The binder covers a surface of a virion structural protein where several strands and their neighboring loops present valines, alanines, leucines and exposed aromatic rings among polar and acidic side chains. It is a helical minibinder of 88 residues. Every structure and outcome here is computed by prediction, and none is measured.

Target sequence: MTEEIIETTAPGPYFRFANEAAWVTAAKAAGFYVNVTDDEGVESEVLQAYTSAHAIDVIGTLYNDDGVYDEEGEVITPPTVMPGWHVNYLGDLPDGWGDYEVSPESPHRIFA

Starting binder sequence: SRAEEQYLRMQFYIQIGEWMKSEEGFRIVIFVIRKVSEFVDAEKLLERVEEKGKMNPLELNELIKYLKSLSDEEFEEVVREAEEAAAQ

Co-folded model of the target and the binder:
């Protein structure tokens, strides 16, 4: 069982979508999903997160803080969840993505 | 600073995308996979990519997953040596 640690992350740029499904819809509309056939002939549609033109780090949940714990490691106050599904994006913005941009004051995330 | 390292990592992933555009650059990508294999078990990915002479988006995602698993020190070593190899 792996324990997840929440840490301060970069201040931006972040983009917030209503939920995972909304993110996938927007990413497909922007052309970030591609079809791939593997060596066994199995076809799948995958997020092309990294190219010479862009990098997409899919975060999902951002937190406002890392929470408060007692000396024994028990949760006193859980971290506050930011609504939505977040990604970190580098590259020229797809049309309309300016509407998704957010600048959280104190972003925290779980790093893989 | 985990935040600073995150941006450096994303910039390197874009650089790999640039190297993927040419035969010369692709040799650097192979070098990256070999170097990554010193820290994690990426030998199956290396075999497939070397045999095919190309890398599809699933395989690129797999390589990036390996790179994300490296410590900051391991990652910085991979970057430094890849850039030196590219400069030759």

The binder meets the target mainly through helices 1 and 4. Each candidate mutates the best design so far and is compared with it.

## Candidate 1: I14→W

Binder I14, in helix 1, rests against target S52, H54 and A55. Does predicted binding drop with I14→W?

Result: Yes, it drops sharply. The model cannot place the binder with confidence, so there are no contacts to interpret. Tryptophan may be too bulky here, and I14 stays.

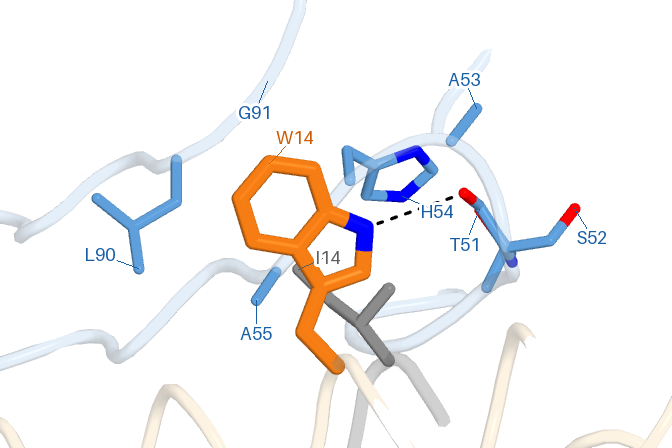
I14→W near target S52, H54 and A55, with the old side chain gray, the new one orange and target residues blue. In every panel, a dashed line is a polar contact in that particular model; some don't hold up in repeat predictions, and the text doesn't count them.

## Candidate 2: L58→K

Binder L58, in helix 4, lies against target strand residues V36 and V46. Weaker or stronger: the binder with L58→K?

Result: Stronger, as predicted, and this becomes the best design so far. K58 keeps only the V46 contact. Lysine's hydrocarbon stem may suffice against valine while its tip stays in water, though the contacts do not explain the gain.

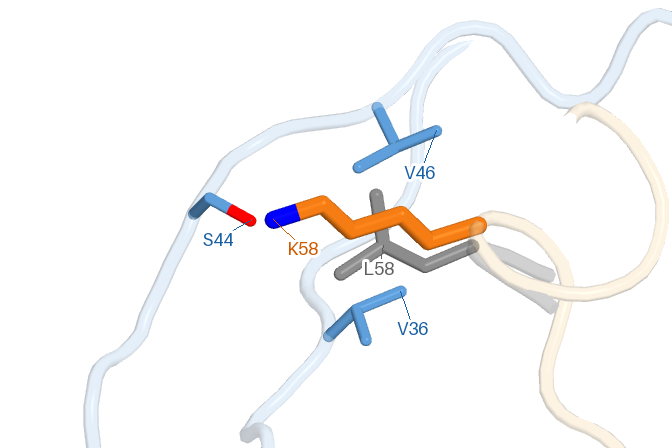
L58→K beside target V36, S44 and V46.

## Candidate 3: K52→Q

Binder K52, in helix 3, now only grazes target loop residue D39. Would K52→Q be a gain or a loss for predicted binding?

Result: Neither one. Glutamine also just brushes D39, suggesting that a positive charge here contributes little. K52 stays.

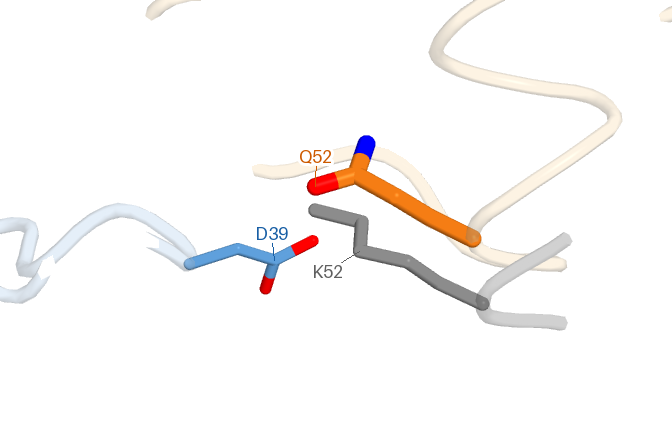
K52→Q near target D39.

## Candidate 4: I14→F, K21→L, L60→M

In helix 1, I14 contacts target S52, H54, A55 and L90, and K21 skims S52. In helix 4, L60 leans on target Y50. Do I14→F, K21→L and L60→M together loosen the binder's hold?

Result: Yes, the predicted hold is greatly reduced, and all three are discarded. F14 trades target L90 for A53, L21 settles against S52, and M60 scarcely reaches Y50. Binder E18 loses S52, while binder P57 gains target Q48. Poorer packing at L90 and Y50 may matter, but no one mutation can be blamed.

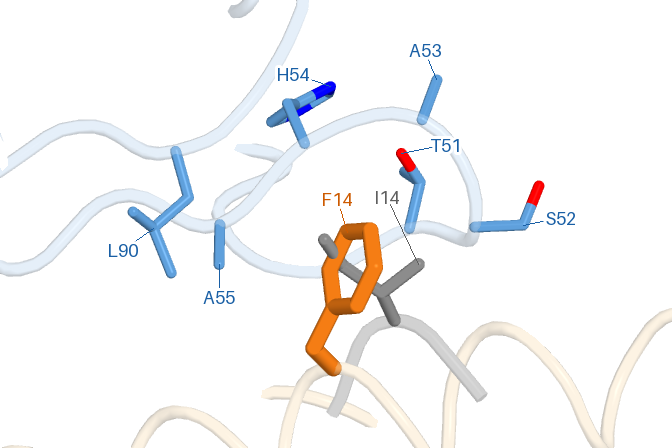
I14→F among target S52, A53, H54, A55 and L90.

## Candidate 5: I64→E

Binder I64, in helix 4, sits against target loop residue Y50. Does I64→E improve the computed affinity?

Result: No, computed affinity drops steeply, so I64 stays. E64 still touches Y50, and binder I16 and L60 make new contacts with it, but binder K68 loses its hydrogen bond there. The likely cost is holding a carboxylate, which favors water, against an aromatic ring.

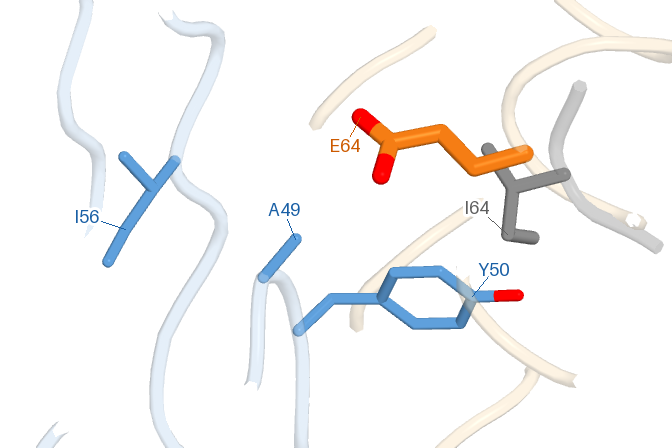
I64→E beside target A49, Y50 and I56.

## Candidate 6: I14→W with K58

With K58 in place, binder I14 touches target S52, H54, A55 and L90. Should we expect I14→W to boost binding in this setting?

Result: No, expect a decline, and I14 stays. W14 keeps those neighbors, adds target A53 and G91, and hydrogen-bonds to the backbone of T51 and S52. Binder K21 settles against target S52, but K68 loses its hydrogen bond to Y50. The large ring probably strains the fit despite its extra contacts.

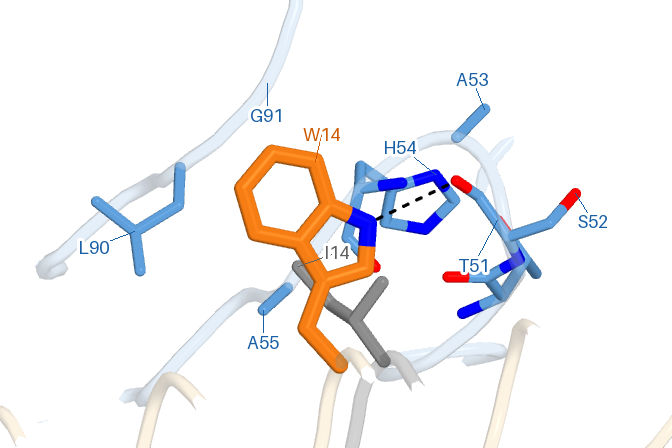
I14→W among target T51 through A55, L90 and G91.

## Candidate 7: R2→Q, M10→R, L60→I

In helix 1, R2 lies on target F111, and M10 nestles among target A55, D57, N88 and L90. Binder L60 touches target Y50. Does predicted binding drop with R2→Q, M10→R and L60→I?

Result: Yes, it drops heavily, and none is kept. Q2 retains F111, I60 hardly meets Y50, and R10 leaves methionine's site to hydrogen-bond with the backbone of target P11. Binder Q6 loses its hydrogen bond to D57, and Y7 loses L90. Emptying that site is a plausible cause, though the mutations are not separated.

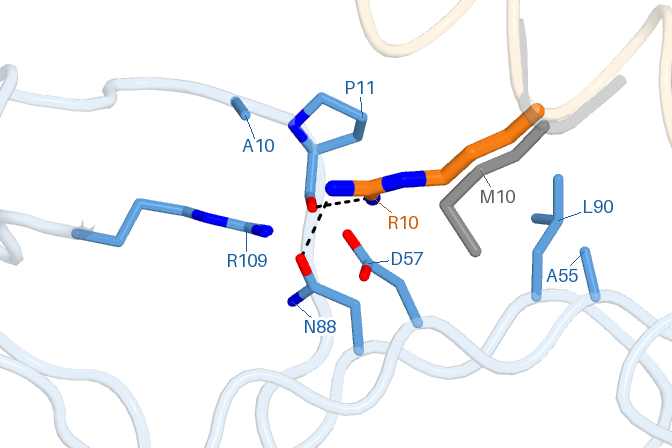
M10→R near target P11, A55, D57, N88 and L90.

## Candidate 8: E18→D

Binder E18, in helix 1, touches target loop residue S52. Weaker or stronger: the binder with E18→D?

Result: Neither, by prediction. The shorter acid still reaches S52, so length seems to matter little here. E18 stays.

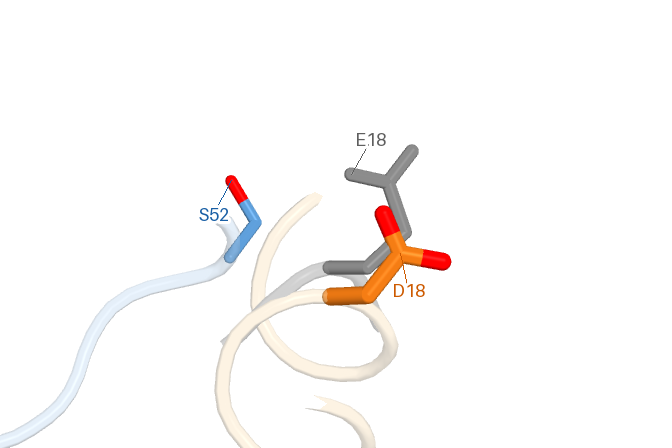
E18→D beside target S52.

## Candidate 9: M10→Y

Binder M10 lies across target strand residues A55, D57, N88 and L90. Would M10→Y be a gain or a loss?

Result: A predicted loss, so M10 stays. Y10 reaches target A10 and hydrogen-bonds to D57 and N88, but gives up A55 and L90. Binder Q6 also loses its bond to D57. The new polar contacts apparently cannot replace methionine's flexible, nonpolar fit.

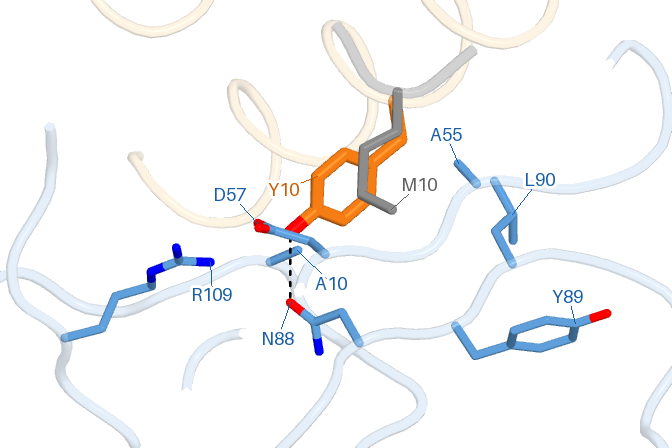
M10→Y near target A10, A55, D57, N88 and L90.

## Candidate 10: Y13→I

Binder Y13, in helix 1, rests against target Y50. Does Y13→I reduce how well the binder holds on?

Result: Yes, the modelled hold is much weaker, and Y13 stays. I13 still touches Y50, so the contacts alone do not explain the loss. A short, branched side chain may cover that ring less well than tyrosine does.

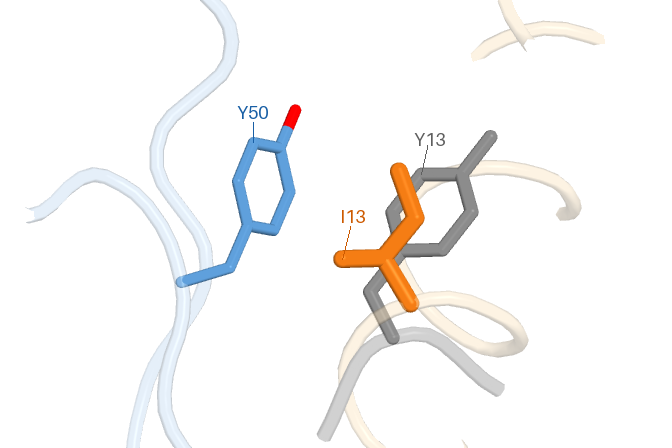
Y13→I beside target Y50.

## Candidate 11: G17→D

Binder G17, in helix 1, makes only slight contact with target T51 and S52. Does G17→D improve affinity?

Result: No, predicted affinity falls a long way, and G17 stays. D17 presses on T51 and hydrogen-bonds to the S52 backbone. Binder M10 gains Y50 and K21 bonds to S52, but M10 loses target N88, I14 loses H54, and L60 loses Y50. Glycine probably lets the helix approach this loop more closely than aspartate allows.

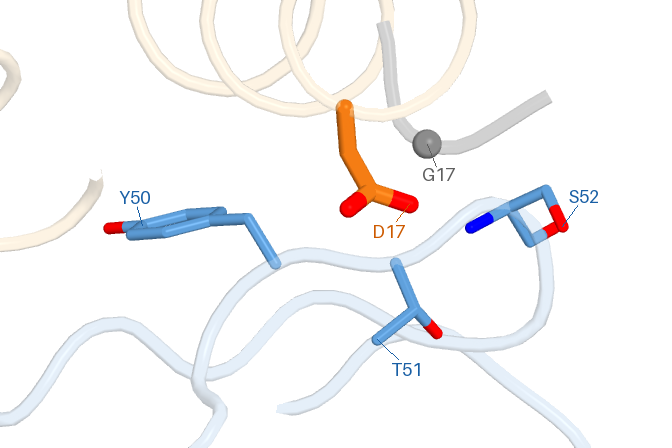
G17→D beside target Y50, T51 and S52.

## Candidate 12: M10→N

Binder M10 fills the space by target A55, D57, N88 and L90. Should we expect M10→N to boost binding?

Result: No, expect a decline, so M10 stays. N10 only skims those residues and Y50. Binder Q6 and K68 lose their links to target D57, although binder R48 gains a salt bridge with target D39. Asparagine seems too short and polar to fill the site.

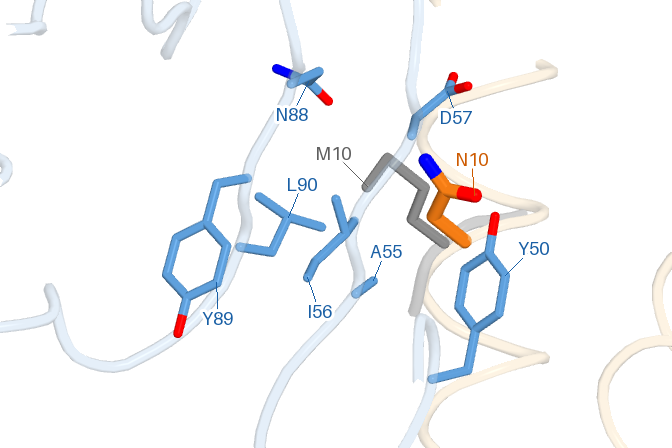
M10→N near target Y50, A55, D57, N88 and L90.

## Candidate 13: R2→M, M10→L, Y13→H

Along helix 1, R2 touches target F111, M10 touches A55, D57, N88 and L90, and Y13 touches Y50. Does predicted binding drop with R2→M, M10→L and Y13→H?

Result: Yes, it drops severely, and all are discarded. The binder shifts on the target. M2 leaves F111 and brushes P107, L10 loses D57, and H13 stays on Y50, to which binder K68 no longer hydrogen-bonds. These residues may jointly set the helix's position, but their separate effects are unknown.

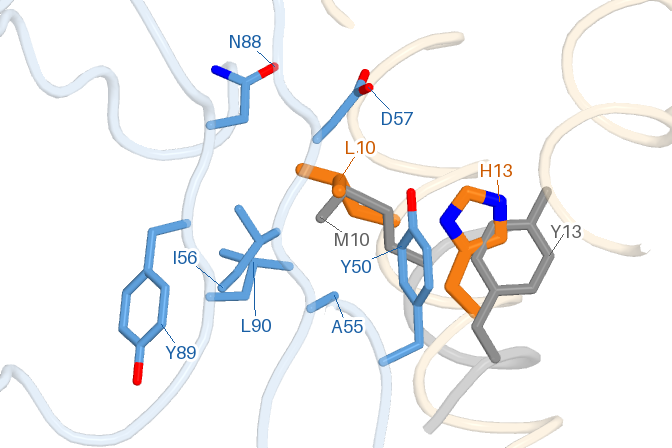
M10→L and Y13→H near target Y50, A55, D57, N88 and L90.

## Candidate 14: Y7→R, I64→V, S69→K

Binder Y7, in helix 1, lies on target L90. In helix 4, I64 touches target Y50, and S69 has no consistent partner. Weaker or stronger: the binder with Y7→R, I64→V and S69→K?

Result: Stronger in the prediction, and all three enter the best design so far. R7 grazes target P11, V64 keeps a nonpolar contact with Y50, and K69 stays clear of the target. Binder P57 gains target Q48, while K68 loses its hydrogen bond to Y50, which therefore seems dispensable. The contacts do not reveal which mutation helps.

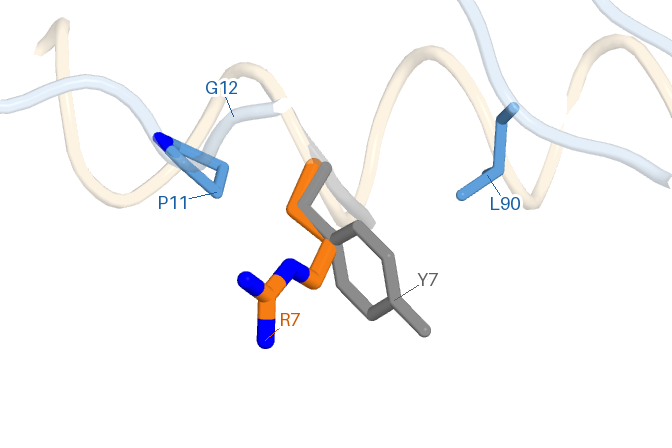
Y7→R near target P11, G12 and L90.

## Candidate 15: A3→Q

Binder A3, early in helix 1, touches target loop residues T9 and A10. Would A3→Q be a gain or a loss?

Result: Neither one, according to the model. Q3 keeps T9 and loses A10, suggesting that this edge of the interface has room to spare. A3 stays.

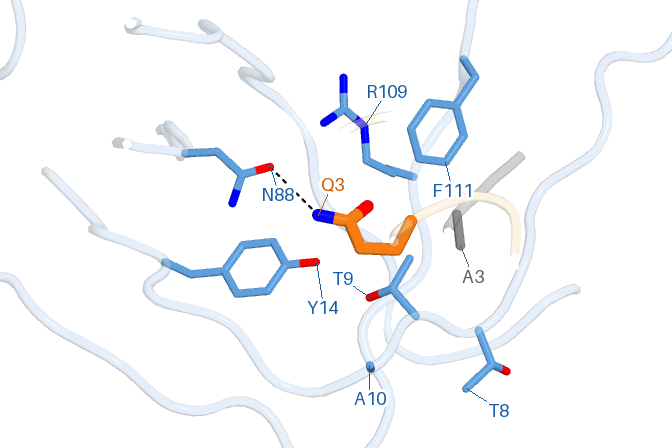
A3→Q near target T9 and A10.

## Candidate 16: M10→I

Binder M10 now contacts target A55, D57, N88, Y89 and L90. Does M10→I weaken the binder's hold?

Result: Yes, the predicted hold is far weaker, and M10 stays. I10 makes only glancing contact with target P11 and A55. Binder I14 loses target H54, and P57 loses V36. Isoleucine is nonpolar, but it branches near the backbone and probably lacks methionine's reach.

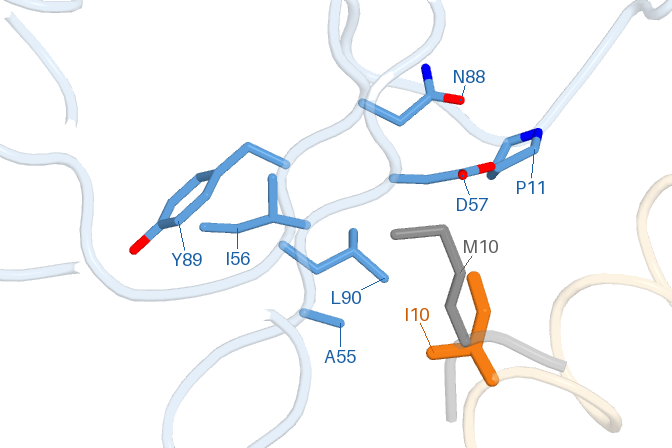
M10→I near target P11, A55, D57, N88 and L90.

## Candidate 17: K68→E

Binder K68, in helix 4, forms a salt bridge with target D57. Does K68→E improve affinity?

Result: Yes, predicted affinity improves, and E68 joins the best design so far. The salt bridge is gone, and E68 just brushes target A112. Binder Q11 gains target L90, while A3 loses A10. Helix 1 may settle differently, but the contacts give no clear reason for the gain.

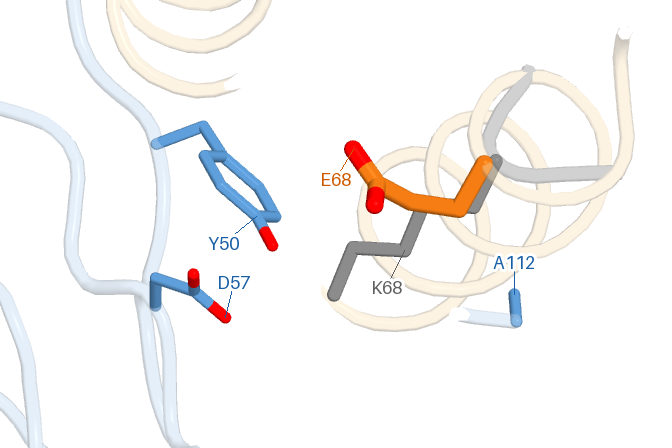
K68→E near target Y50, D57 and A112.

## Candidate 18: R2→K

Binder R2, at the start of helix 1, lies against target loop residue F111. Should we expect R2→K to boost binding?

Result: No, expect a decline, so R2 stays. K2 touches both F111 and target I6, and binder A3 regains A10. Since the charge is unchanged, arginine's flat guanidinium group may suit the aromatic ring better.

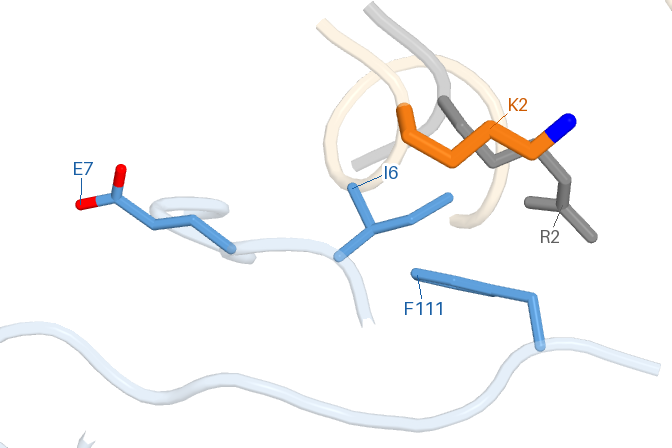
R2→K near target I6, E7 and F111.

## What this target wants

The best design overall is candidate 17, carrying Y7→R, L58→K, I64→V, K68→E and S69→K. It is predicted to bind far better than the starting design, with a confidently modelled interface.

Final binder sequence: SRAEEQRLRMQFYIQIGEWMKSEEGFRIVIFVIRKVSEFVDAEKLLERVEEKGKMNPKELNELVKYLEKLSDEEFEEVVREAEEAAAQ

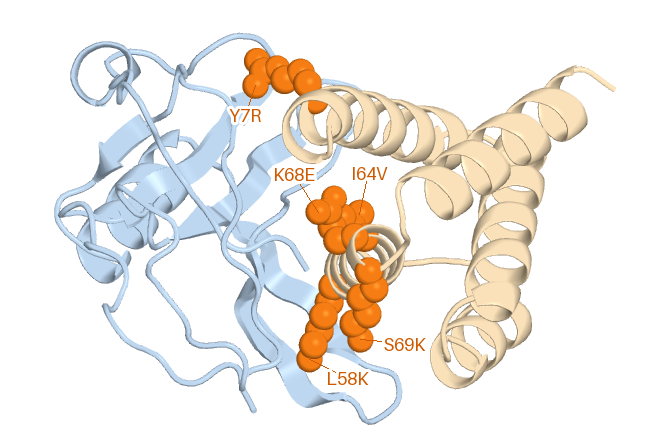
The final complex, with the target pale blue, the binder pale orange and side chains that differ from the start as orange spheres.

On helix 1, the predictions favor methionine at position 10, reaching across target A55, D57, N88, Y89 and L90. Tyrosine, asparagine and isoleucine each do worse there. They also favor compact, nonpolar I14 beside the target's S52 loop, glycine at 17, and arginine at 2 against target F111. In the final model, binder Q6 hydrogen-bonds to target D57, and R7 bonds to N88 while touching L90.

Around target Y50, the predictions favor tyrosine at binder position 13 and nonpolar side chains at 60 and 64. Nearby, binder P57 covers target V34 and V36, and N61 hydrogen-bonds to the L47 backbone. Lysine is preferred to leucine at 58, and glutamate to lysine at 68, while positions 3, 18 and 52 tolerate the changes tried.

The predictions argue against bulky rings at 14, acids at 17 or 64, and giving up close nonpolar packing for extra hydrogen bonds.